# A minibinder against a gammaproteobacterial VOC domain-containing protein

The binder covers a patch of this VOC domain-containing protein made of one helix, parts of several strands and their neighboring loops, with both hydrophobic and charged side chains. All structures and binding effects described here are computed, not measured.

Target sequence: MPVLNFGQPDGGVIQTAFITDDIQKSMAQFTRQLNVGPWFLFENFELNDLIYKGQPADFAVNLALANCGHMQFELIQPLDDKPSPYREVSRDSGWCFHHHAVAATDFEHSCAHYASQGFEKVLTCSVAVGGRAAYFDTRGSVFGMIEVVEMTSAVERLWTDIRHAAVGWDSSEPVRTPD

Starting binder, 64 residues: MTKLQREVAMMRRFLEESLEKGVYPRENIEALLRMLDEAERDDDLEPLIDAFSKALAMVSKGRR

The two are predicted to dock like this:
Amino acid sequence: MPVLNFGQPDGGVIQTAFITDDIQKSMAQFTRQLNVGPWFLFENFELNDLIYKGQPADFAVNLALANCGHMQFELIQPLDDKPSPYREVSRDSGWCFHHHAVAATDFEHSCAHYASQGFEKVLTCSVAVGGRAAYFDTRGSVFGMIEVVEMTSAVERLWTDIRHAAVGWDSSEPVRTPD
Amino acid sequence: MTKLQREVAMMRRFLEESLEKGVYPRENIEALLRMLDEAERDDDLEPLIDAFSKALAMVSKGRR
Repeated sequence: MPVLNFGQPDGGVIQTAFITDDIQKSMAQFTRQLNVGPWFLFENFELNDLIYKGQPADFAVNLALANCGHMQFELIQPLDDKPSPYREVSRDSGWCFHHHAVAATDFEHSCAHYASQGFEKVLTCSVAVGGRAAYFDTRGSVFGMIEVVEMTSAVERLWTDIRHAAVGWDSSEPVRTPD
Repeated sequence: MTKLQREVAMMRRFLEESLEKGVYPRENIEALLRMLDEAERDDDLEPLIDAFSKALAMVSKGRR
């Protein structure tokens, strides 16, 4: 039995992510043009224990997650001009592709795997309430960065709930917020 | 250490640091810590998952 509710193998790509200057517009475009939704929006989302290129950091973002089938889409809108991996890419049209995310049940092992391939770990953080993430610069090996996401029980439940909200979705409440 | 114990420890660390910094209401954090105690005491994932959801809403002040 390969994977839980996601259908991906452990360490497989579970998310594609984009940086946007206007997250509200981007959510609407993905919904209208690609049938992605409903969106779960986390405004002024603070990441904890941020280390960017070896230095403490404190940037903030708006972040939105939505599914179309098994594929999760993430939109990230930087809220300041502080250094971050999200500012390492050009947004000629107001948005751009940023990274693939892979799920890791063993976060340290997965990070060591990418480090052993010579990829630089440019960011580590904790998602506010648990679960770690790390971003690796692939130096053009694949398009974009690779994000390793620690798949804790709570993160798995959240992402499963987001995926399930997309099943048979009737377009109601296309943007949702935590409460 | 079990998977549940590790995950409780991760969230407890965040909540205790937040309590020390005073970023969020003390009573909210203390309620979440009690849910983590329940999860660990009963070896039950549901209070942990519920605490995560509530904490995520707390740190994401996106709604007025």

Binder helices 1 and 3 form the starting interface. Each candidate edits the parent sequence, meaning the best design so far. Edited positions belong to the binder, and target residues are marked as such.

## Contacts along binder helices 1 and 3

M11→Q/L45→E changes two residues that only graze target V129 and S153, respectively. Introduce the pair and what you get is a large decline in predicted binding. The candidate has no reliable pose, and such light original contacts do not explain the loss.

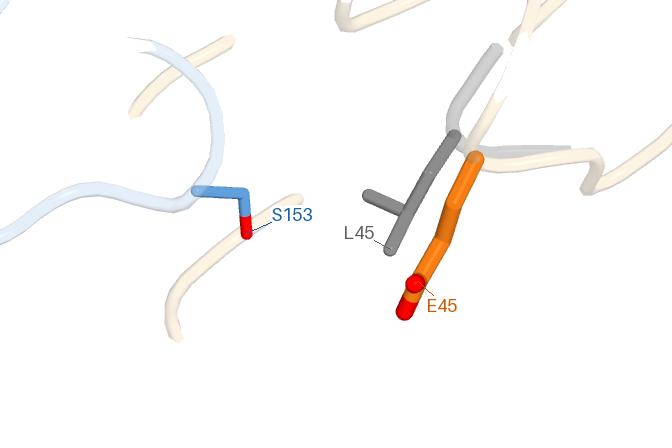
L45→E overlaid on the parent's pose near target S153, with the old side chain gray, the new one orange and target residues blue. These views use one predicted model apiece and draw its polar contacts as dashes; only those that persist from model to model count as bonds in the text.

L56→F/K61→R alters a leucine resting against target F42 and F45 and a lysine with no lasting contact. This variant is predicted to bind much worse. Its placement is uncertain; a rigid ring at 56 may fit poorly beside the two target rings.

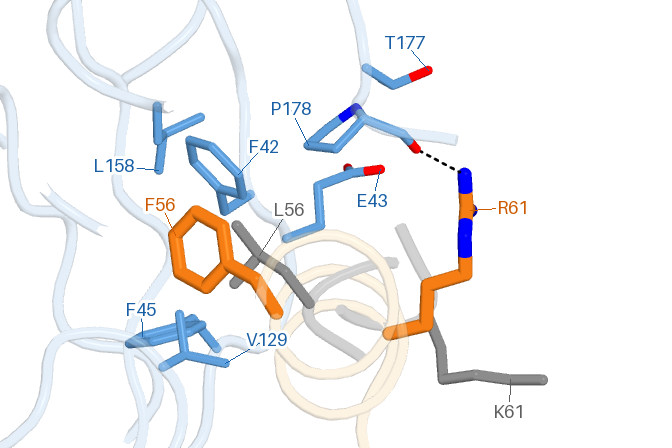
L56→F/K61→R with target residues including F42, F45 and P178.

M11→I/R63→Q replaces the methionine that brushes target V129 and a loop arginine with no steady partner. With both edits, modelled binding deteriorates sharply versus the parent sequence. No dependable pose emerges, and the old contacts offer little explanation.

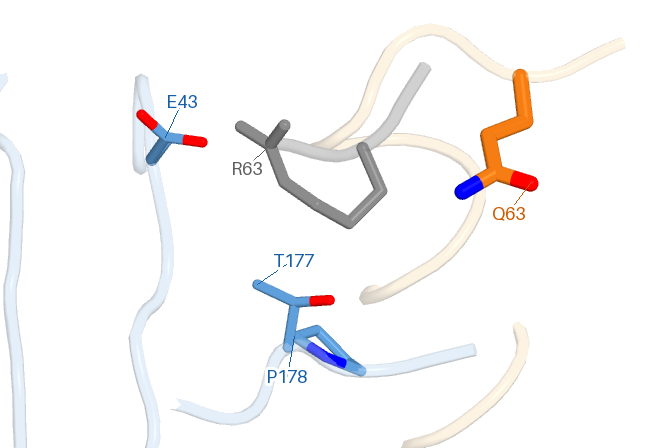
R63→Q overlaid on the parent's pose near target E43, T177 and P178.

L56→M/R63→K changes the leucine on target F42 and F45 and the same free arginine. Introduce these and you get essentially no shift in predicted binding, so neither is kept. M56 retains both rings and adds target A128, while K63 forms a salt bridge with target E46. Elsewhere, some packing is gained, but binder A57 loses target D179. Flexible, hydrophobic methionine seems a reasonable stand-in for leucine.

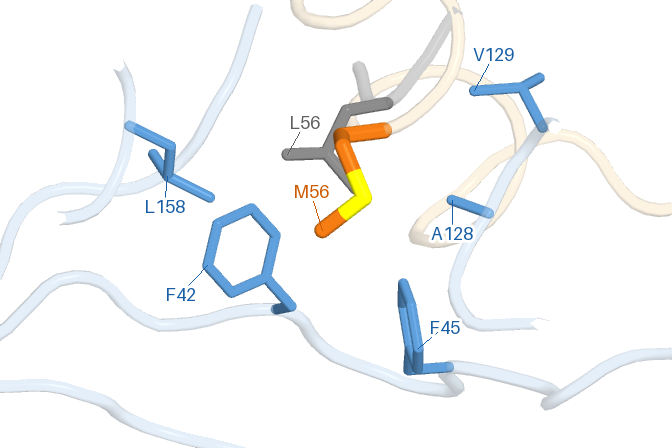
L56→M with target F42, F45, A128, V129 and L158.

E7→R/L56→M repeats that methionine and replaces a glutamate that lies against target T152 and S153, hydrogen-bonding to the serine's side chain and backbone. The variant is predicted to bind far worse. It cannot be placed reliably. Since M56 is tolerated in the previous candidate, suspicion falls on arginine, which cannot accept hydrogen bonds as glutamate does.

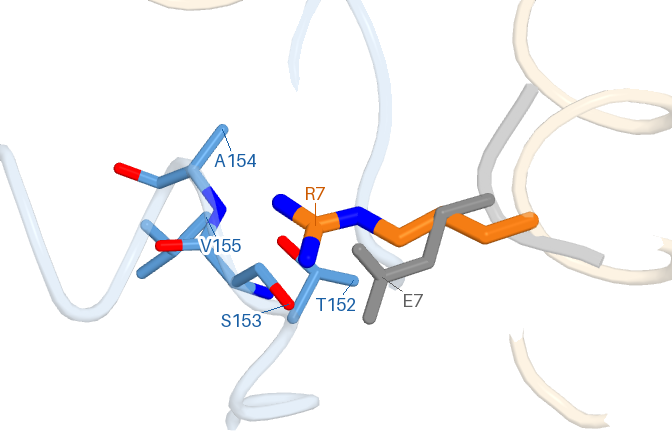
E7→R overlaid on the parent's pose near target T152 through V155.

R13→V/F52→V replaces an arginine paired with target D49 and a ring nestled among target V129, A154, V155 and L158. With the two valines, computed binding deteriorates steeply. The pose is unresolved. Valine offers neither charge nor much reach, so either edit could be responsible.

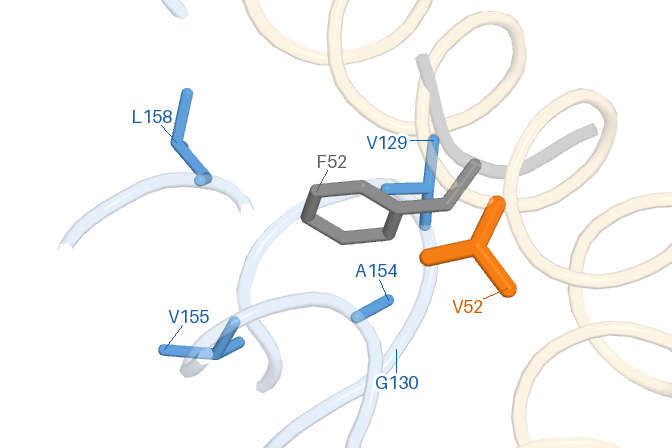
F52→V overlaid on the parent's pose among target V129, A154, V155 and L158.

E7→R/F52→L changes both the glutamate bonded to target S153 and the ring beside target V129. Introduce them and the result is a large decline in expected binding. No convincing complex forms in the prediction. Lost hydrogen bonds may suffice to explain this, though leucine may also underfill the ring's space.

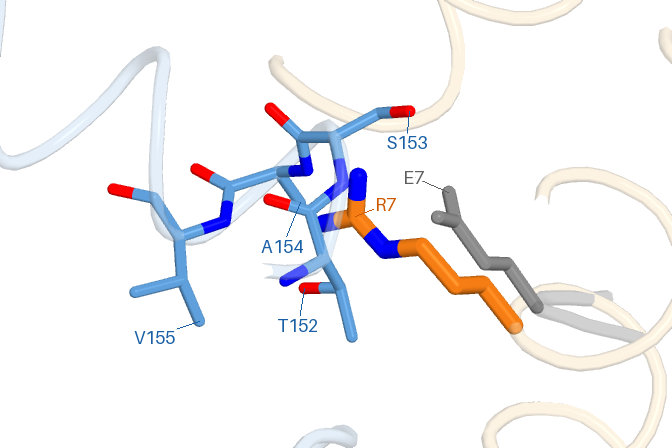
E7→R overlaid on the parent's pose beside target T152, S153 and A154.

E46→H/S60→R replaces the binder's salt-bridge partner for target R157 and a serine that skims target F42, E43 and P178. This variant is predicted to bind worse. Its contacts are uncertain, but mostly neutral histidine probably weakens the charge pairing, and arginine may crowd the nearby loops.

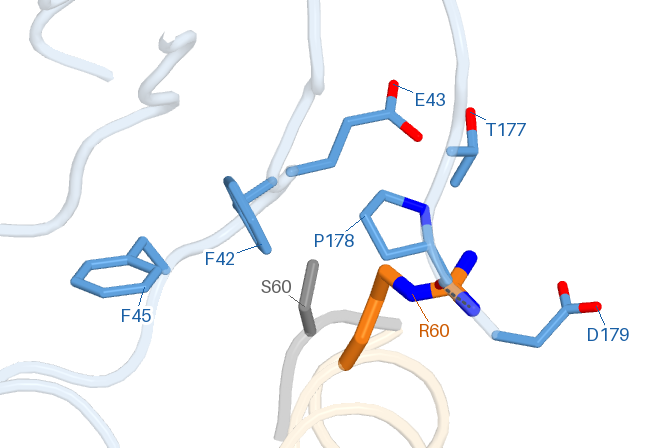
S60→R with target residues including F42, E43 and P178.

E7→D/K61→L shortens the side chain bonded to target S153 and changes a lysine lacking a steady contact. Here, modelled binding deteriorates greatly versus the parent sequence. There is no trustworthy pose. Aspartate keeps the charge, so reach may matter at position 7, although L61 could contribute.

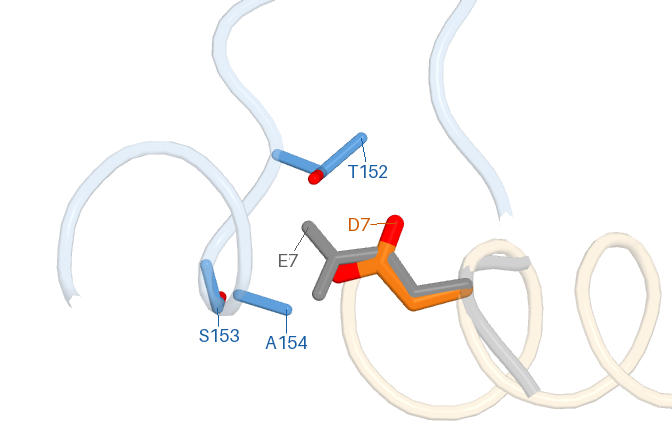
E7→D overlaid on the parent's pose near target T152, S153 and A154.

M10→K/K61→R changes that same lysine and a methionine lying on target G131 and E150. Introduce both and you get a steep decline in predicted binding. The binder's position is unclear. Burying a charge against the target's strands may cost more than pairing with target E150 could return.

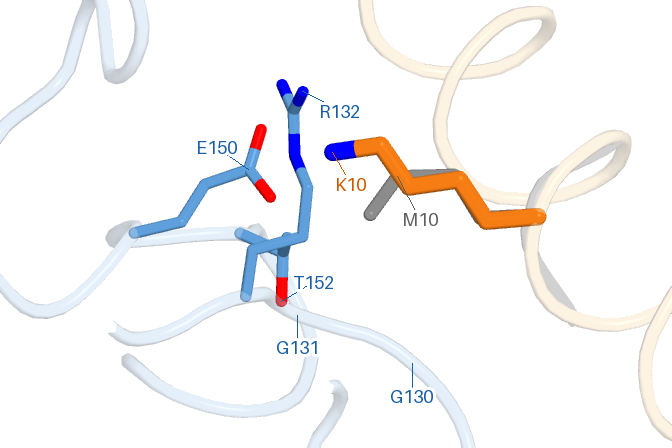
M10→K overlaid on the parent's pose near target G131, R132 and E150.

## The face around target V129 and R157

M11→Q/S53→F replaces the methionine grazing target V129 and a serine with no stable target contact. The variant is predicted to bind better and becomes the parent sequence. F53 lies against target R157 and L158, binder I49 gains target A154, and Q11 only brushes target V129 and A154. The ring plausibly helps by covering leucine and the arginine's hydrocarbon stem, but neither edit is tested alone.

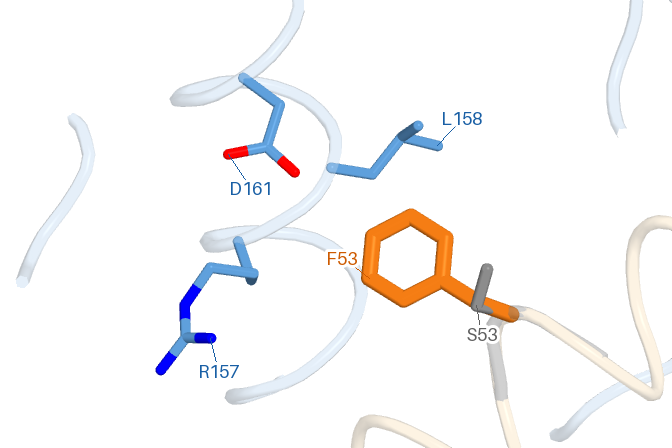
S53→F with target R157, L158 and D161.

I49→E/L56→A changes an isoleucine on target A154 and R157 and the leucine on target F42 and F45. With this pair, computed binding deteriorates heavily versus the new parent sequence. No pose is credible, probably because both edits strip away hydrophobic packing.

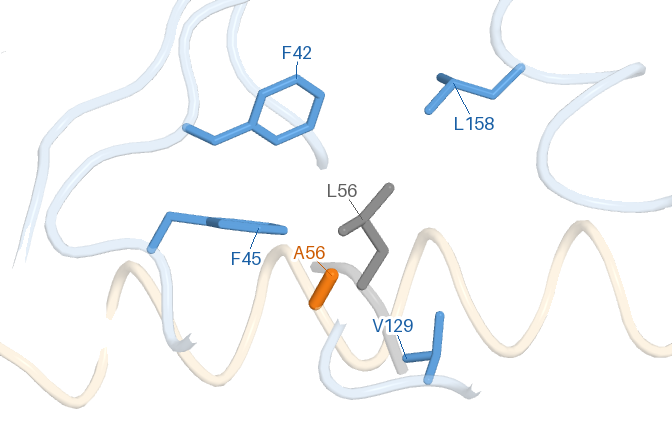
L56→A overlaid on the parent's pose among target F42, F45, V129 and L158.

E46→M/A55→Y replaces the glutamate paired with target R157 and a small residue touching target V129. Introduce these and what follows is a large decline in modelled binding. The arrangement is uncertain; methionine cannot keep the salt bridge, and tyrosine may be too bulky for alanine's place.

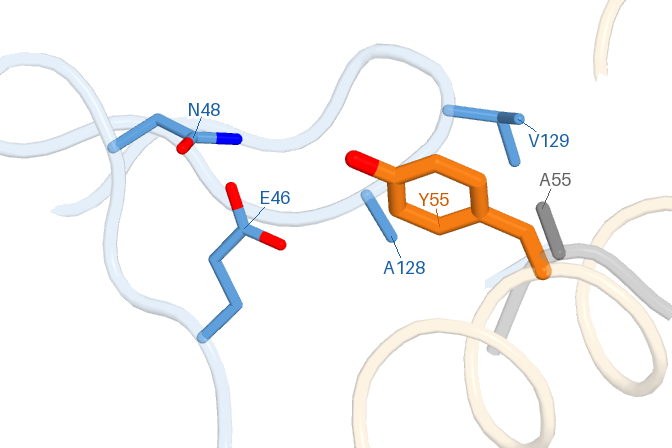
A55→Y with target E46, N48, A128 and V129.

E46→R/F53→M reverses the charge facing target R157 and replaces the ring on target R157 and L158. This variant is expected to bind far worse. It lacks a reliable pose, with charge repulsion and loss of the flat packing surface both plausible causes.

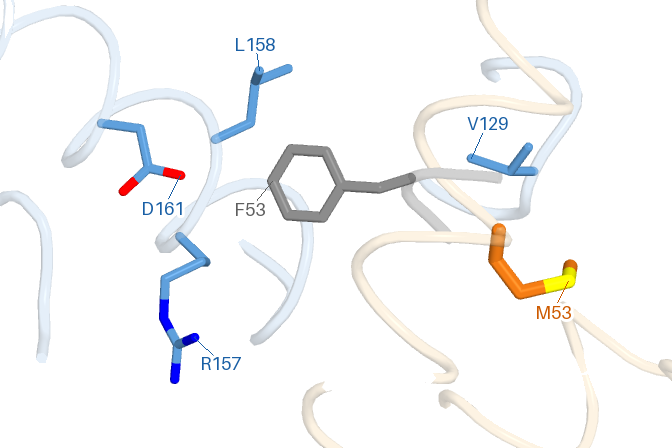
F53→M overlaid on the parent's pose near target R157, L158 and D161.

L45→E/F52→Y changes a leucine now resting on target S153 and the ring among target V129, A154, V155 and L158. With these edits, predicted binding improves over the parent sequence, and both carry forward. E45 and binder K3 hydrogen-bond to target S153, which binder I49 now touches too. Y52 keeps only target V129 and A154, and binder M10 and F14 lose some packing. The added polar contacts may outweigh those losses. E45 and Q11, unfavorable together in the first candidate, now coexist, suggesting that their effect depends on the surrounding residues.

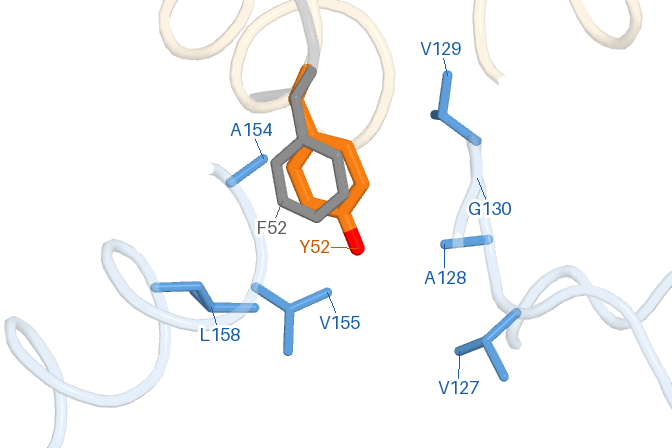
F52→Y with target residues including V129, A154, V155 and L158.

I49→F/F53→Y enlarges the residue on target S153, A154 and R157 and adds a hydroxyl to the ring on target R157 and L158. Introduce the two and you get a large decline in predicted binding. F49 keeps the same partners, Y53 trades target R157 for a hydrogen bond to target D161, and binder Y52 gains target L158. These contacts do not readily explain so large a drop, though crowding is possible.

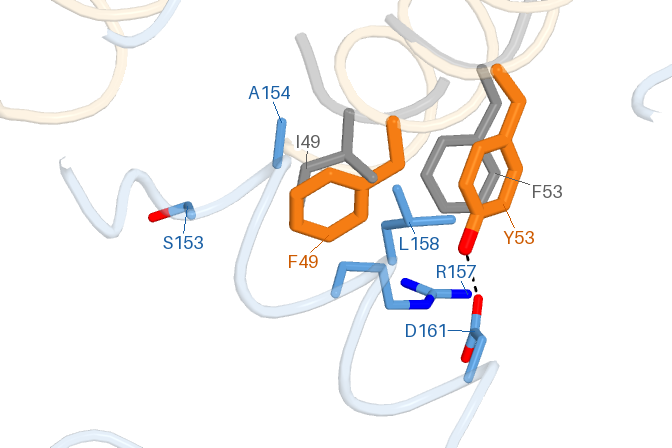
I49→F/F53→Y with target S153, A154, R157, L158 and D161.

## The loop at target D49

E17→R/P47→I replaces a glutamate close to the similarly charged target D49 and a helix 3 proline with no steady target contact. The variant is predicted to bind better, and both edits are kept. R17 forms a salt bridge with target D49, binder E45 adds packing against target S153, and I47 has no lasting partner. Turning repulsion into attraction is a likely reason, though removing proline may also steady the helix.

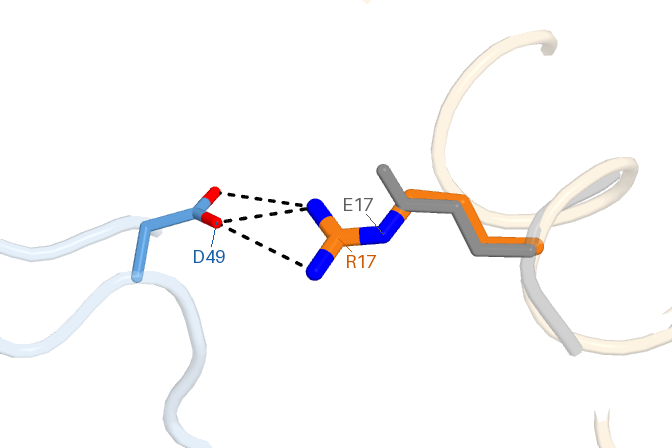
E17→R with target D49.

## The interface as a whole

The best design carries M11→Q/E17→R/L45→E/P47→I/F52→Y/S53→F. It is predicted to bind far better than the starting binder, with a confidently modelled interface.

Final sequence: MTKLQREVAMQRRFLERSLEKGVYPRENIEALLRMLDEAERDDDEEILIDAYFKALAMVSKGRR

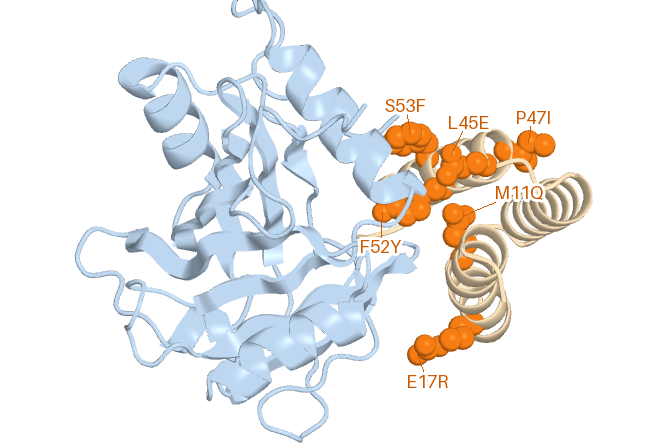
The final complex, with the target pale blue, the binder pale orange and side chains that differ from the start as orange spheres.

The predictions favor a hydrophobic center on binder helix 3. That means aromatic rings at 52, against target V129 and A154, and at 53, against target R157 and L158. Around them sit isoleucine at 49, a small residue at 55, and leucine or methionine at 56 beside target F42.

At the rim, they favor matched polar groups. Binder E7, E45 and K3 hydrogen-bond to target S153, binder E46 pairs with target R157, and binder R13 and R17 pair with target D49. In the final model, binder R6, R63 and R64 also meet target E150, E46 and E43, respectively.

Because the edits come in pairs, single-position preferences remain inferences. With that caution, the predictions favor designs that avoid shortening or reversing the acid at binder position 7, removing the acid at 46, putting charge at 10 or 49, losing the rings at 52 and 53, shrinking 56, or adding rings at 49, 55 or 56.